A protein surface that mixes charged and nonpolar residues poses an awkward problem: a binder has to cover the greasy patches without cutting nearby charges off from water. This site on an RNA ligase domain-containing protein is such a surface, built from helices, strands and loops. The binder is a 112-residue nanobody.

Target sequence: MAAYHKIQTVFLRDPAAHYATVLEGQFVTPEFEYLKQNTWMFTEKVDGTNIQVQWNRESVEFAEKTDRVDIPTCLREKLQEMFAPEVFLPWEAPALTLYGEGYGARIQRGGGTYIPDGCSFILFDVLVKGIWLERQDVEDIANKLHLQVVPLVGKGTLYKAIEMVKRGYPSQLRRTPPEGIVMRPEVELRDRHGERIITKLKMKDFAR

Starting nanobody: EVQLVESGGGLVQAGGSLRLSCVASGINVGDDSLAWYRQPPGNERDWVATIIDDSIRYADSVKGRFTVSRDNAKNTLYLQMNSLEPEDTATYYCWDADNLIWGQGTLVTVSS

All structures and binding outcomes here are predicted; none is measured. Residues are numbered sequentially along each chain, not by an antibody scheme. Each variant is compared with the parent sequence, the best design so far, and only improvements are carried forward.

## Variant 1: I52R

Does I52R enhance binding to the target?

Result: No, predicted binding falls sharply. Ile52, in the binder's CDR2 loop, rests against the target's Leu152 and Val153. Arginine yields no reliable pose, plausibly because it brings a charge onto this nonpolar patch.

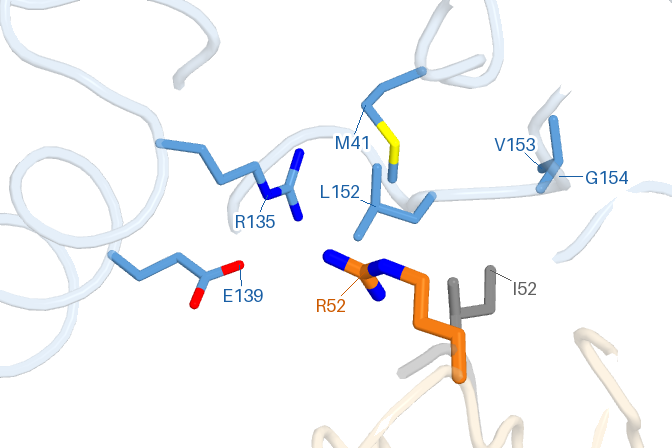
I52R overlaid on the parent pose near target Leu152 and Val153, with the old side chain gray, the new one orange and target residues blue. The close-ups each come from a single predicted structure, whose polar contacts are dashed; a bond that most other predictions lack is treated as absent in the text.

## Variant 2: S55G

Is S55G favourable or unfavourable for binding?

Result: Strongly unfavourable in the prediction. Ser55 in CDR2 only grazes target Glu139, yet the glycine variant cannot be placed confidently. That faint contact does not explain the loss; added loop flexibility might.

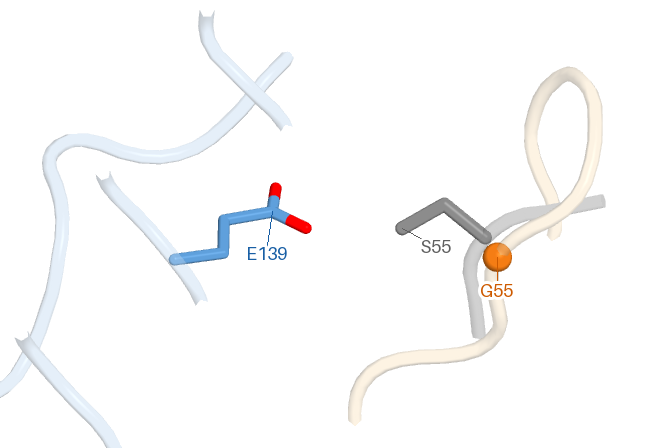
S55G overlaid on the parent pose beside target Glu139.

## Variant 3: I52K and L100V

What is the verdict on I52K with L100V?

Result: Predicted to be highly detrimental. Lysine puts a charge where Ile52 meets the nonpolar patch. Valine shortens CDR3's Leu100, which lies against Glu163, Met164 and Arg167 on a target helix. No convincing pose emerges, and this variant cannot separate the two effects.

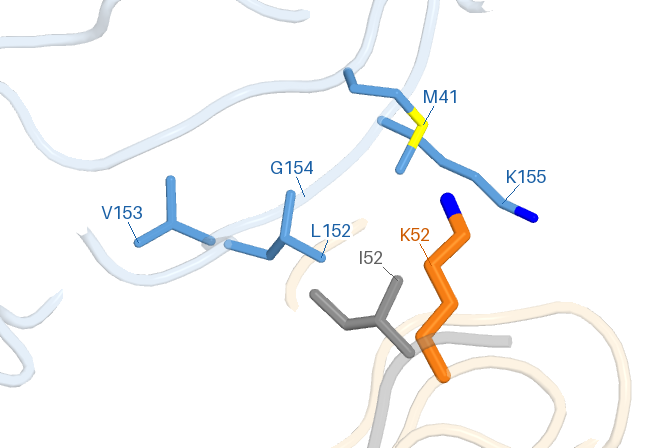
I52K overlaid on the parent pose near target Leu152, Val153 and Lys155.

## Variant 4: L100D

Does L100D improve binding?

Result: No, expected binding is much weaker, with no dependable pose. Aspartate removes leucine's nonpolar surface from target Met164 and could be repelled by neighbouring Glu163. The positive Arg167 apparently cannot compensate.

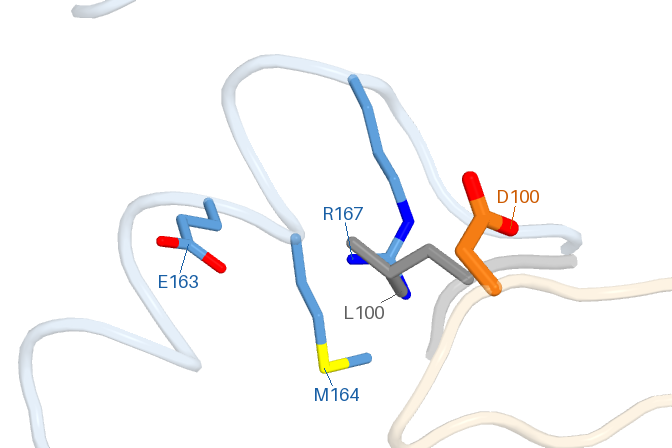
L100D with target Glu163, Met164 and Arg167.

## Variant 5: D54R and N99D

Are D54R and N99D together favourable or unfavourable?

Result: Strongly favourable for predicted binding, and both enter the parent sequence. Binder position 54 has no consistent target contact before or after, while 99 only brushes target Arg167. Elsewhere, binder Arg57 gains contact with target Pro151 and a hydrogen bond to Gln172. Redistributed charge may help indirectly, but neither substitution can be credited alone.

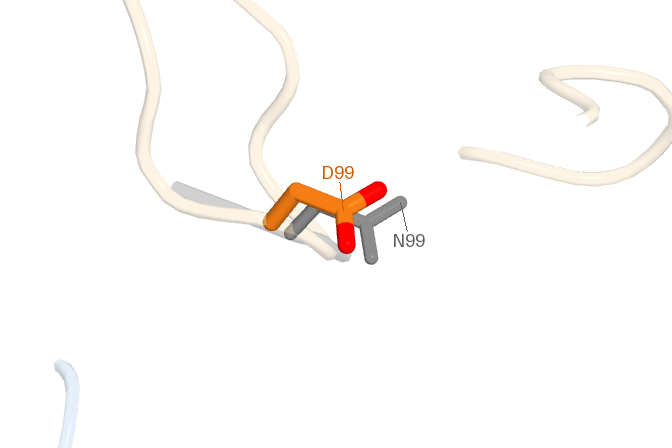
N99D, with no target residue close enough to be drawn.

## Variant 6: D99E

How does D99E fare?

Result: Beneficial in the model, so Glu99 is kept. Aspartate at this CDR3 position hardly reaches target Arg167, whereas glutamate forms a backbone hydrogen bond to it. With the charge unchanged, the longer side chain may help by letting the loop sit differently.

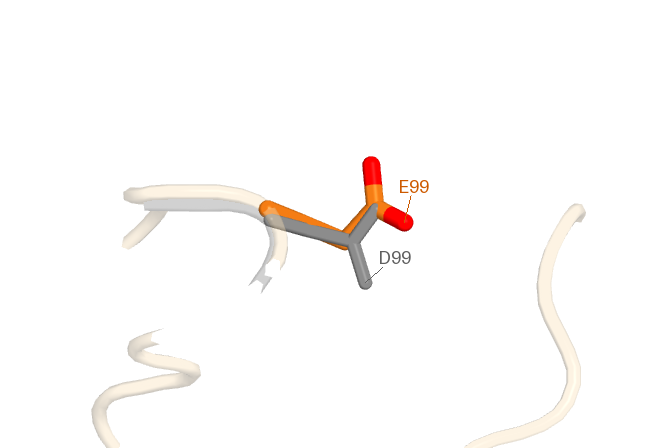
D99E, with no target residue within drawing distance.

## Variant 7: T50Q and D98E

Do T50Q and D98E enhance binding?

Result: No, they reduce predicted binding. Thr50 in CDR2 hydrogen-bonds to target Gln172; glutamine keeps that bond and adds one to the backbone of Leu152. Binder position 98 retains its backbone bond to target Lys160, but framework Tyr37 loses one to the backbone of target Ser171. The longer side chains may shift the fit, and either could be responsible.

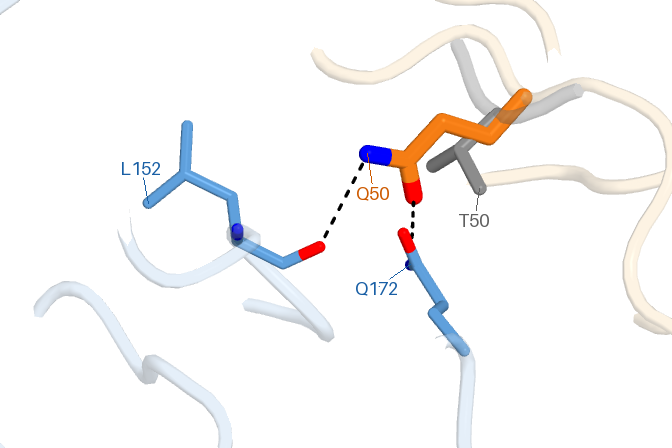
T50Q with target Leu152 and Gln172.

## Variant 8: T50K and L100W

Is pairing T50K with L100W favourable or unfavourable?

Result: Very unfavourable by prediction, leaving no trustworthy pose. A long cation replaces the threonine bonded to target Gln172, and a bulky indole replaces the leucine against the helix. Crowding at either position is plausible.

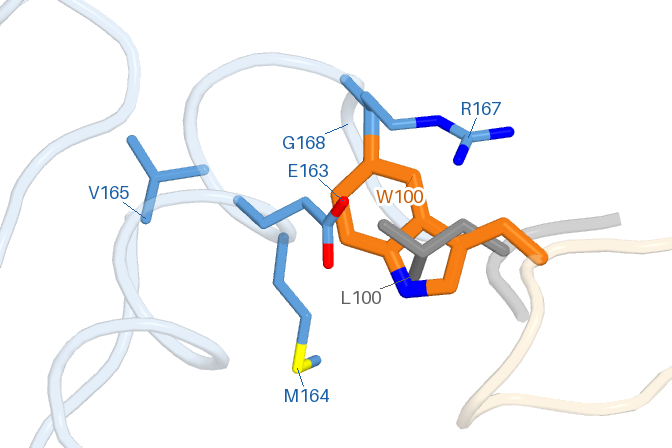
L100W near target Glu163, Met164 and Arg167.

## Variant 9: I52H

What is the verdict on I52H?

Result: Highly detrimental to modelled binding. Histidine still touches target Leu152 but loses Val153. The binder also gives up Asp53's salt bridge to target Lys155 and Asn43's hydrogen bond to target Arg175. A flat, polar ring seems a poor replacement for isoleucine's branched hydrocarbon.

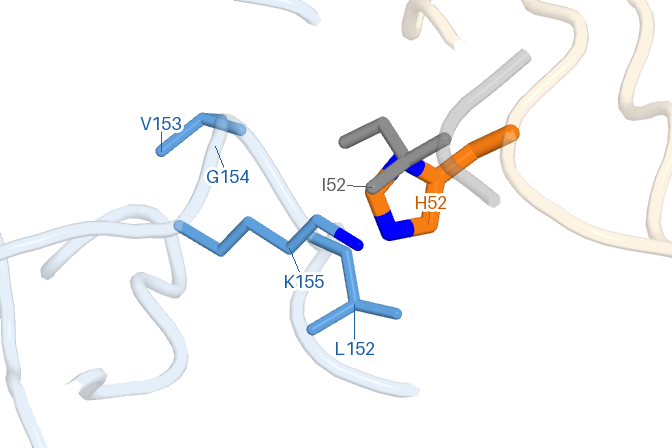
I52H alongside target Leu152 through Lys155.

## Variant 10: L100V

Does L100V alone enhance binding?

Result: No, predicted binding is about the same, and Leu100 stays. Valine loses target Met164 but still contacts Glu163 and Arg167, keeping the backbone hydrogen bond to the latter. This points to I52K as the likelier problem in variant 3, although the parent sequence has since changed.

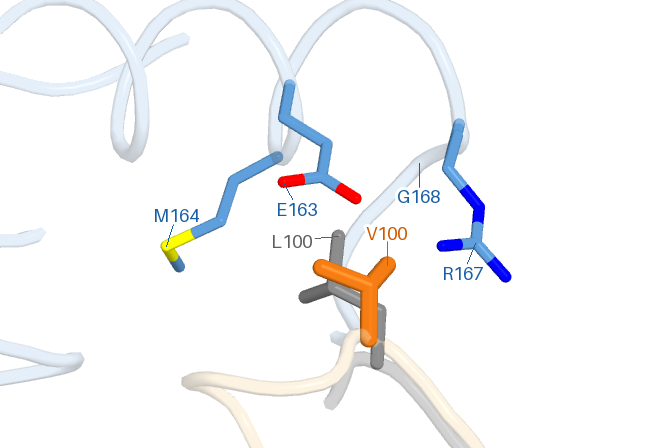
L100V near target Glu163, Met164 and Arg167.

## Variant 11: T50L

Is T50L favourable or unfavourable?

Result: Predicted to be strongly unfavourable. Threonine's hydrogen bond to target Gln172 disappears, and leucine only skims that residue and Leu152. A larger, nonpolar side chain appears ill suited to the space beside the glutamine's amide.

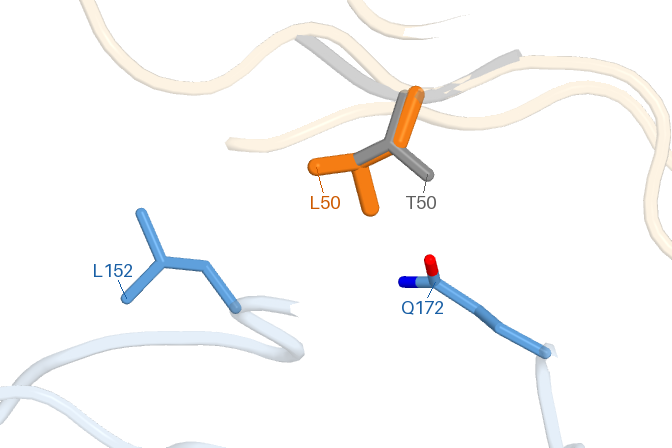
T50L with target Leu152 and Gln172.

## Variant 12: I52T and A97L

How do I52T and A97L fare together?

Result: Severely detrimental in the model, with no settled pose. Threonine offers less nonpolar surface to target Leu152 and Val153. In CDR3, Ala97 lightly touches target Val153, Lys160 and Met164, and leucine may not fit there. Either change could account for the loss.

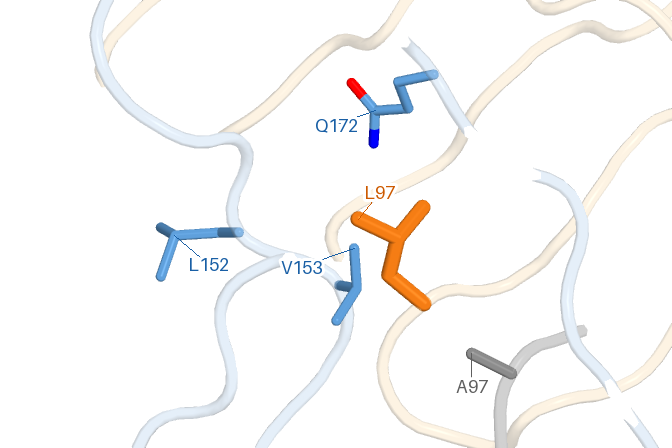
A97L near target Leu152, Val153 and Gln172.

## Variant 13: D98N

Does D98N enhance binding?

Result: Yes, predicted binding improves, and Asn98 joins the parent sequence. Its backbone hydrogen bond to target Lys160 persists, while binder Tyr37 loses its bond to the backbone of target Ser171. These contacts do not explain the gain. A neutral amide may be easier to shield from water than a carboxylate, even near a lysine.

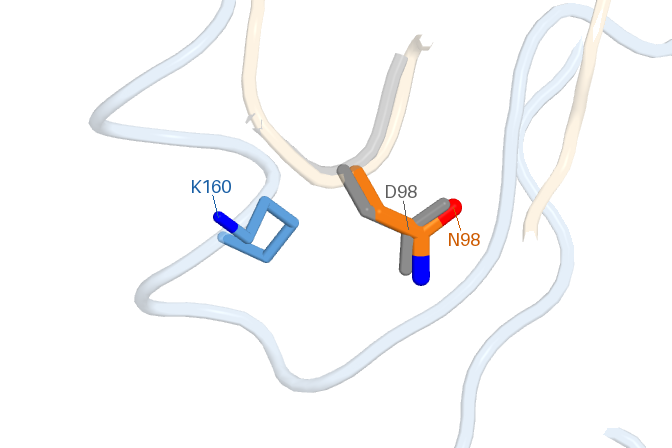
D98N beside target Lys160.

## Variant 14: R57Y and N98D

Are R57Y and N98D favourable or unfavourable in combination?

Result: Strongly unfavourable for computed binding. In the parent sequence, CDR2's Arg57 sits near the like-charged target Arg135. Tyrosine removes that pairing, contacts target Leu152 and hydrogen-bonds to Glu139, but binder Ile52 loses target Val153. N98D keeps the backbone bond to target Lys160 while undoing a helpful substitution, so tyrosine's share of the loss is unknown.

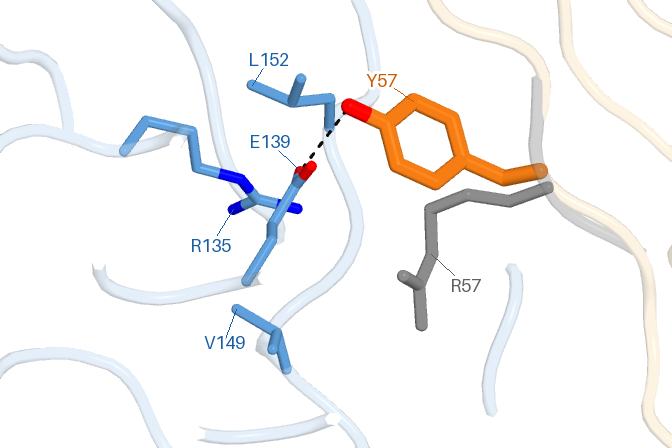
R57Y among target Arg135, Glu139, Val149 and Leu152.

## Variant 15: T50P

What is the verdict on T50P?

Result: Detrimental, according to the prediction. Proline touches target Gln172 without threonine's hydrogen bond. Binder Tyr37 and Trp47 gain bonds to the target backbone, but Asn43 lets go of target Arg175. Proline's constrained backbone may alter how the nanobody sits.

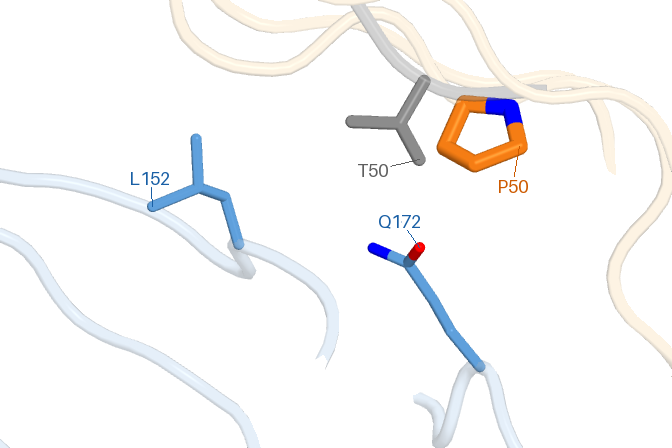
T50P with target Leu152 and Gln172.

## Variant 16: L100F

Does L100F strengthen binding?

Result: No, it is expected to weaken it. Phenylalanine covers the same target helix residues as leucine and reaches Lys160 too, but loses the backbone hydrogen bond to Arg167. Binder Asp46 also packs less closely against target Arg175. The ring may push CDR3 out of position.

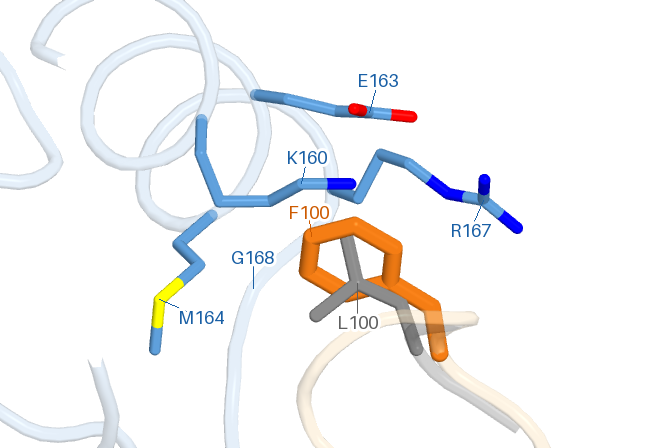
L100F near target Lys160, Glu163, Met164 and Arg167.

## Variant 17: L100A

Is L100A favourable or unfavourable?

Result: Very unfavourable in the model. Alanine still touches target Arg167 but loses the backbone bond to it, along with the contacts to Glu163 and Met164. Gains elsewhere, including a salt bridge from binder Glu99 to target Lys160, apparently cannot replace leucine's grip on the helix.

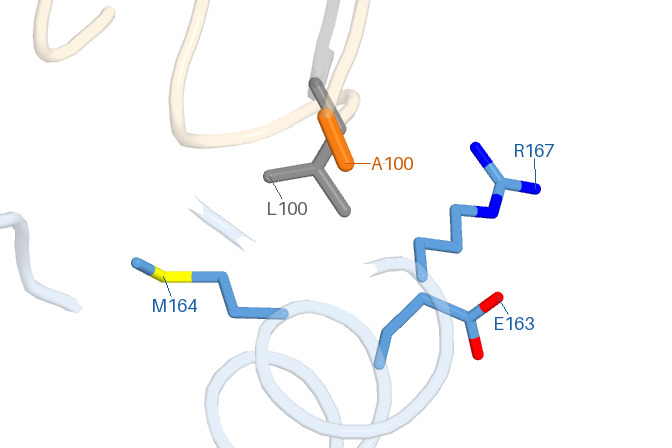
L100A with target Glu163, Met164 and Arg167.

## Variant 18: T50S

How does T50S fare?

Result: Roughly neutral for predicted binding, so Thr50 stays. Serine loses the hydrogen bond and makes only glancing contact with target Gln172, while binder Ile52 and Asp53 pick up target Gly154 and Met41, respectively. Being small and polar may matter more here than the bond itself.

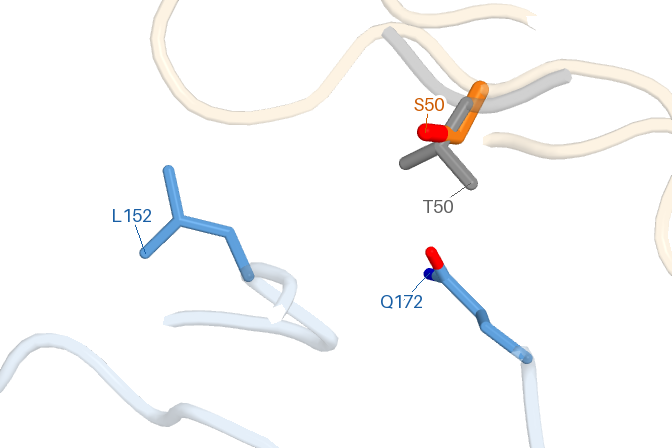
T50S with target Leu152 and Gln172.

## What this target wants

The best design carries D54R, D98N and N99E, the last reached by way of aspartate. It is predicted to bind far better than the starting nanobody, and its interface is modelled with confidence.

Final nanobody: EVQLVESGGGLVQAGGSLRLSCVASGINVGDDSLAWYRQPPGNERDWVATIIDRSIRYADSVKGRFTVSRDNAKNTLYLQMNSLEPEDTATYYCWDANELIWGQGTLVTVSS

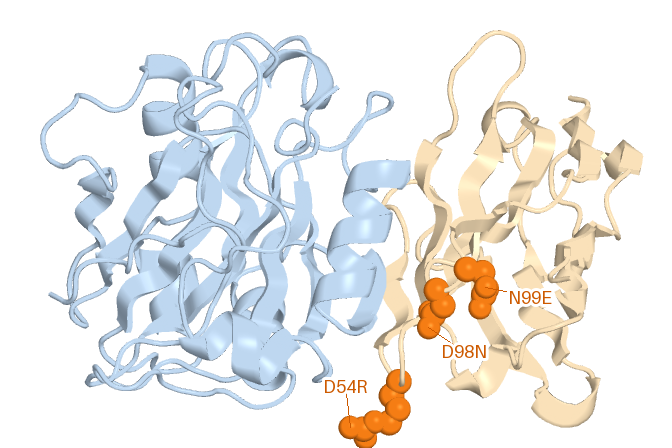
The final complex, with the target pale blue, the binder pale orange and side chains that differ from the start shown as orange spheres.

The predictions favour two branched, nonpolar anchors on the binder: isoleucine at 52 against target Leu152 and Val153, and leucine or valine at 100 against the helix bearing Glu163 and Arg167. Position 50 does best with a small hydroxyl side chain, threonine or serine, beside target Gln172.

Several contacts are present but untested by substitution. Binder Tyr37, Trp95 and Trp102 gather around target Pro170, and Trp47 meets target Gln172. Binder Asn43, Glu44 and Asp46 engage target Arg175, while Asp53 pairs with target Lys155.

The predicted gains come from positions whose side chains make little direct contact. The models prefer asparagine to aspartate at 98 and glutamate to aspartate at 99, with both residues bonding to the target helix through their backbones. Arginine at 54 is supported only as part of a pair.

The predictions argue against charged or polar residues at 52, long side chains or proline at 50, glycine at 55, and acidic, tiny or aromatic residues at 100. They favour keeping the anchors' size and chemistry while tuning the loop residues around them.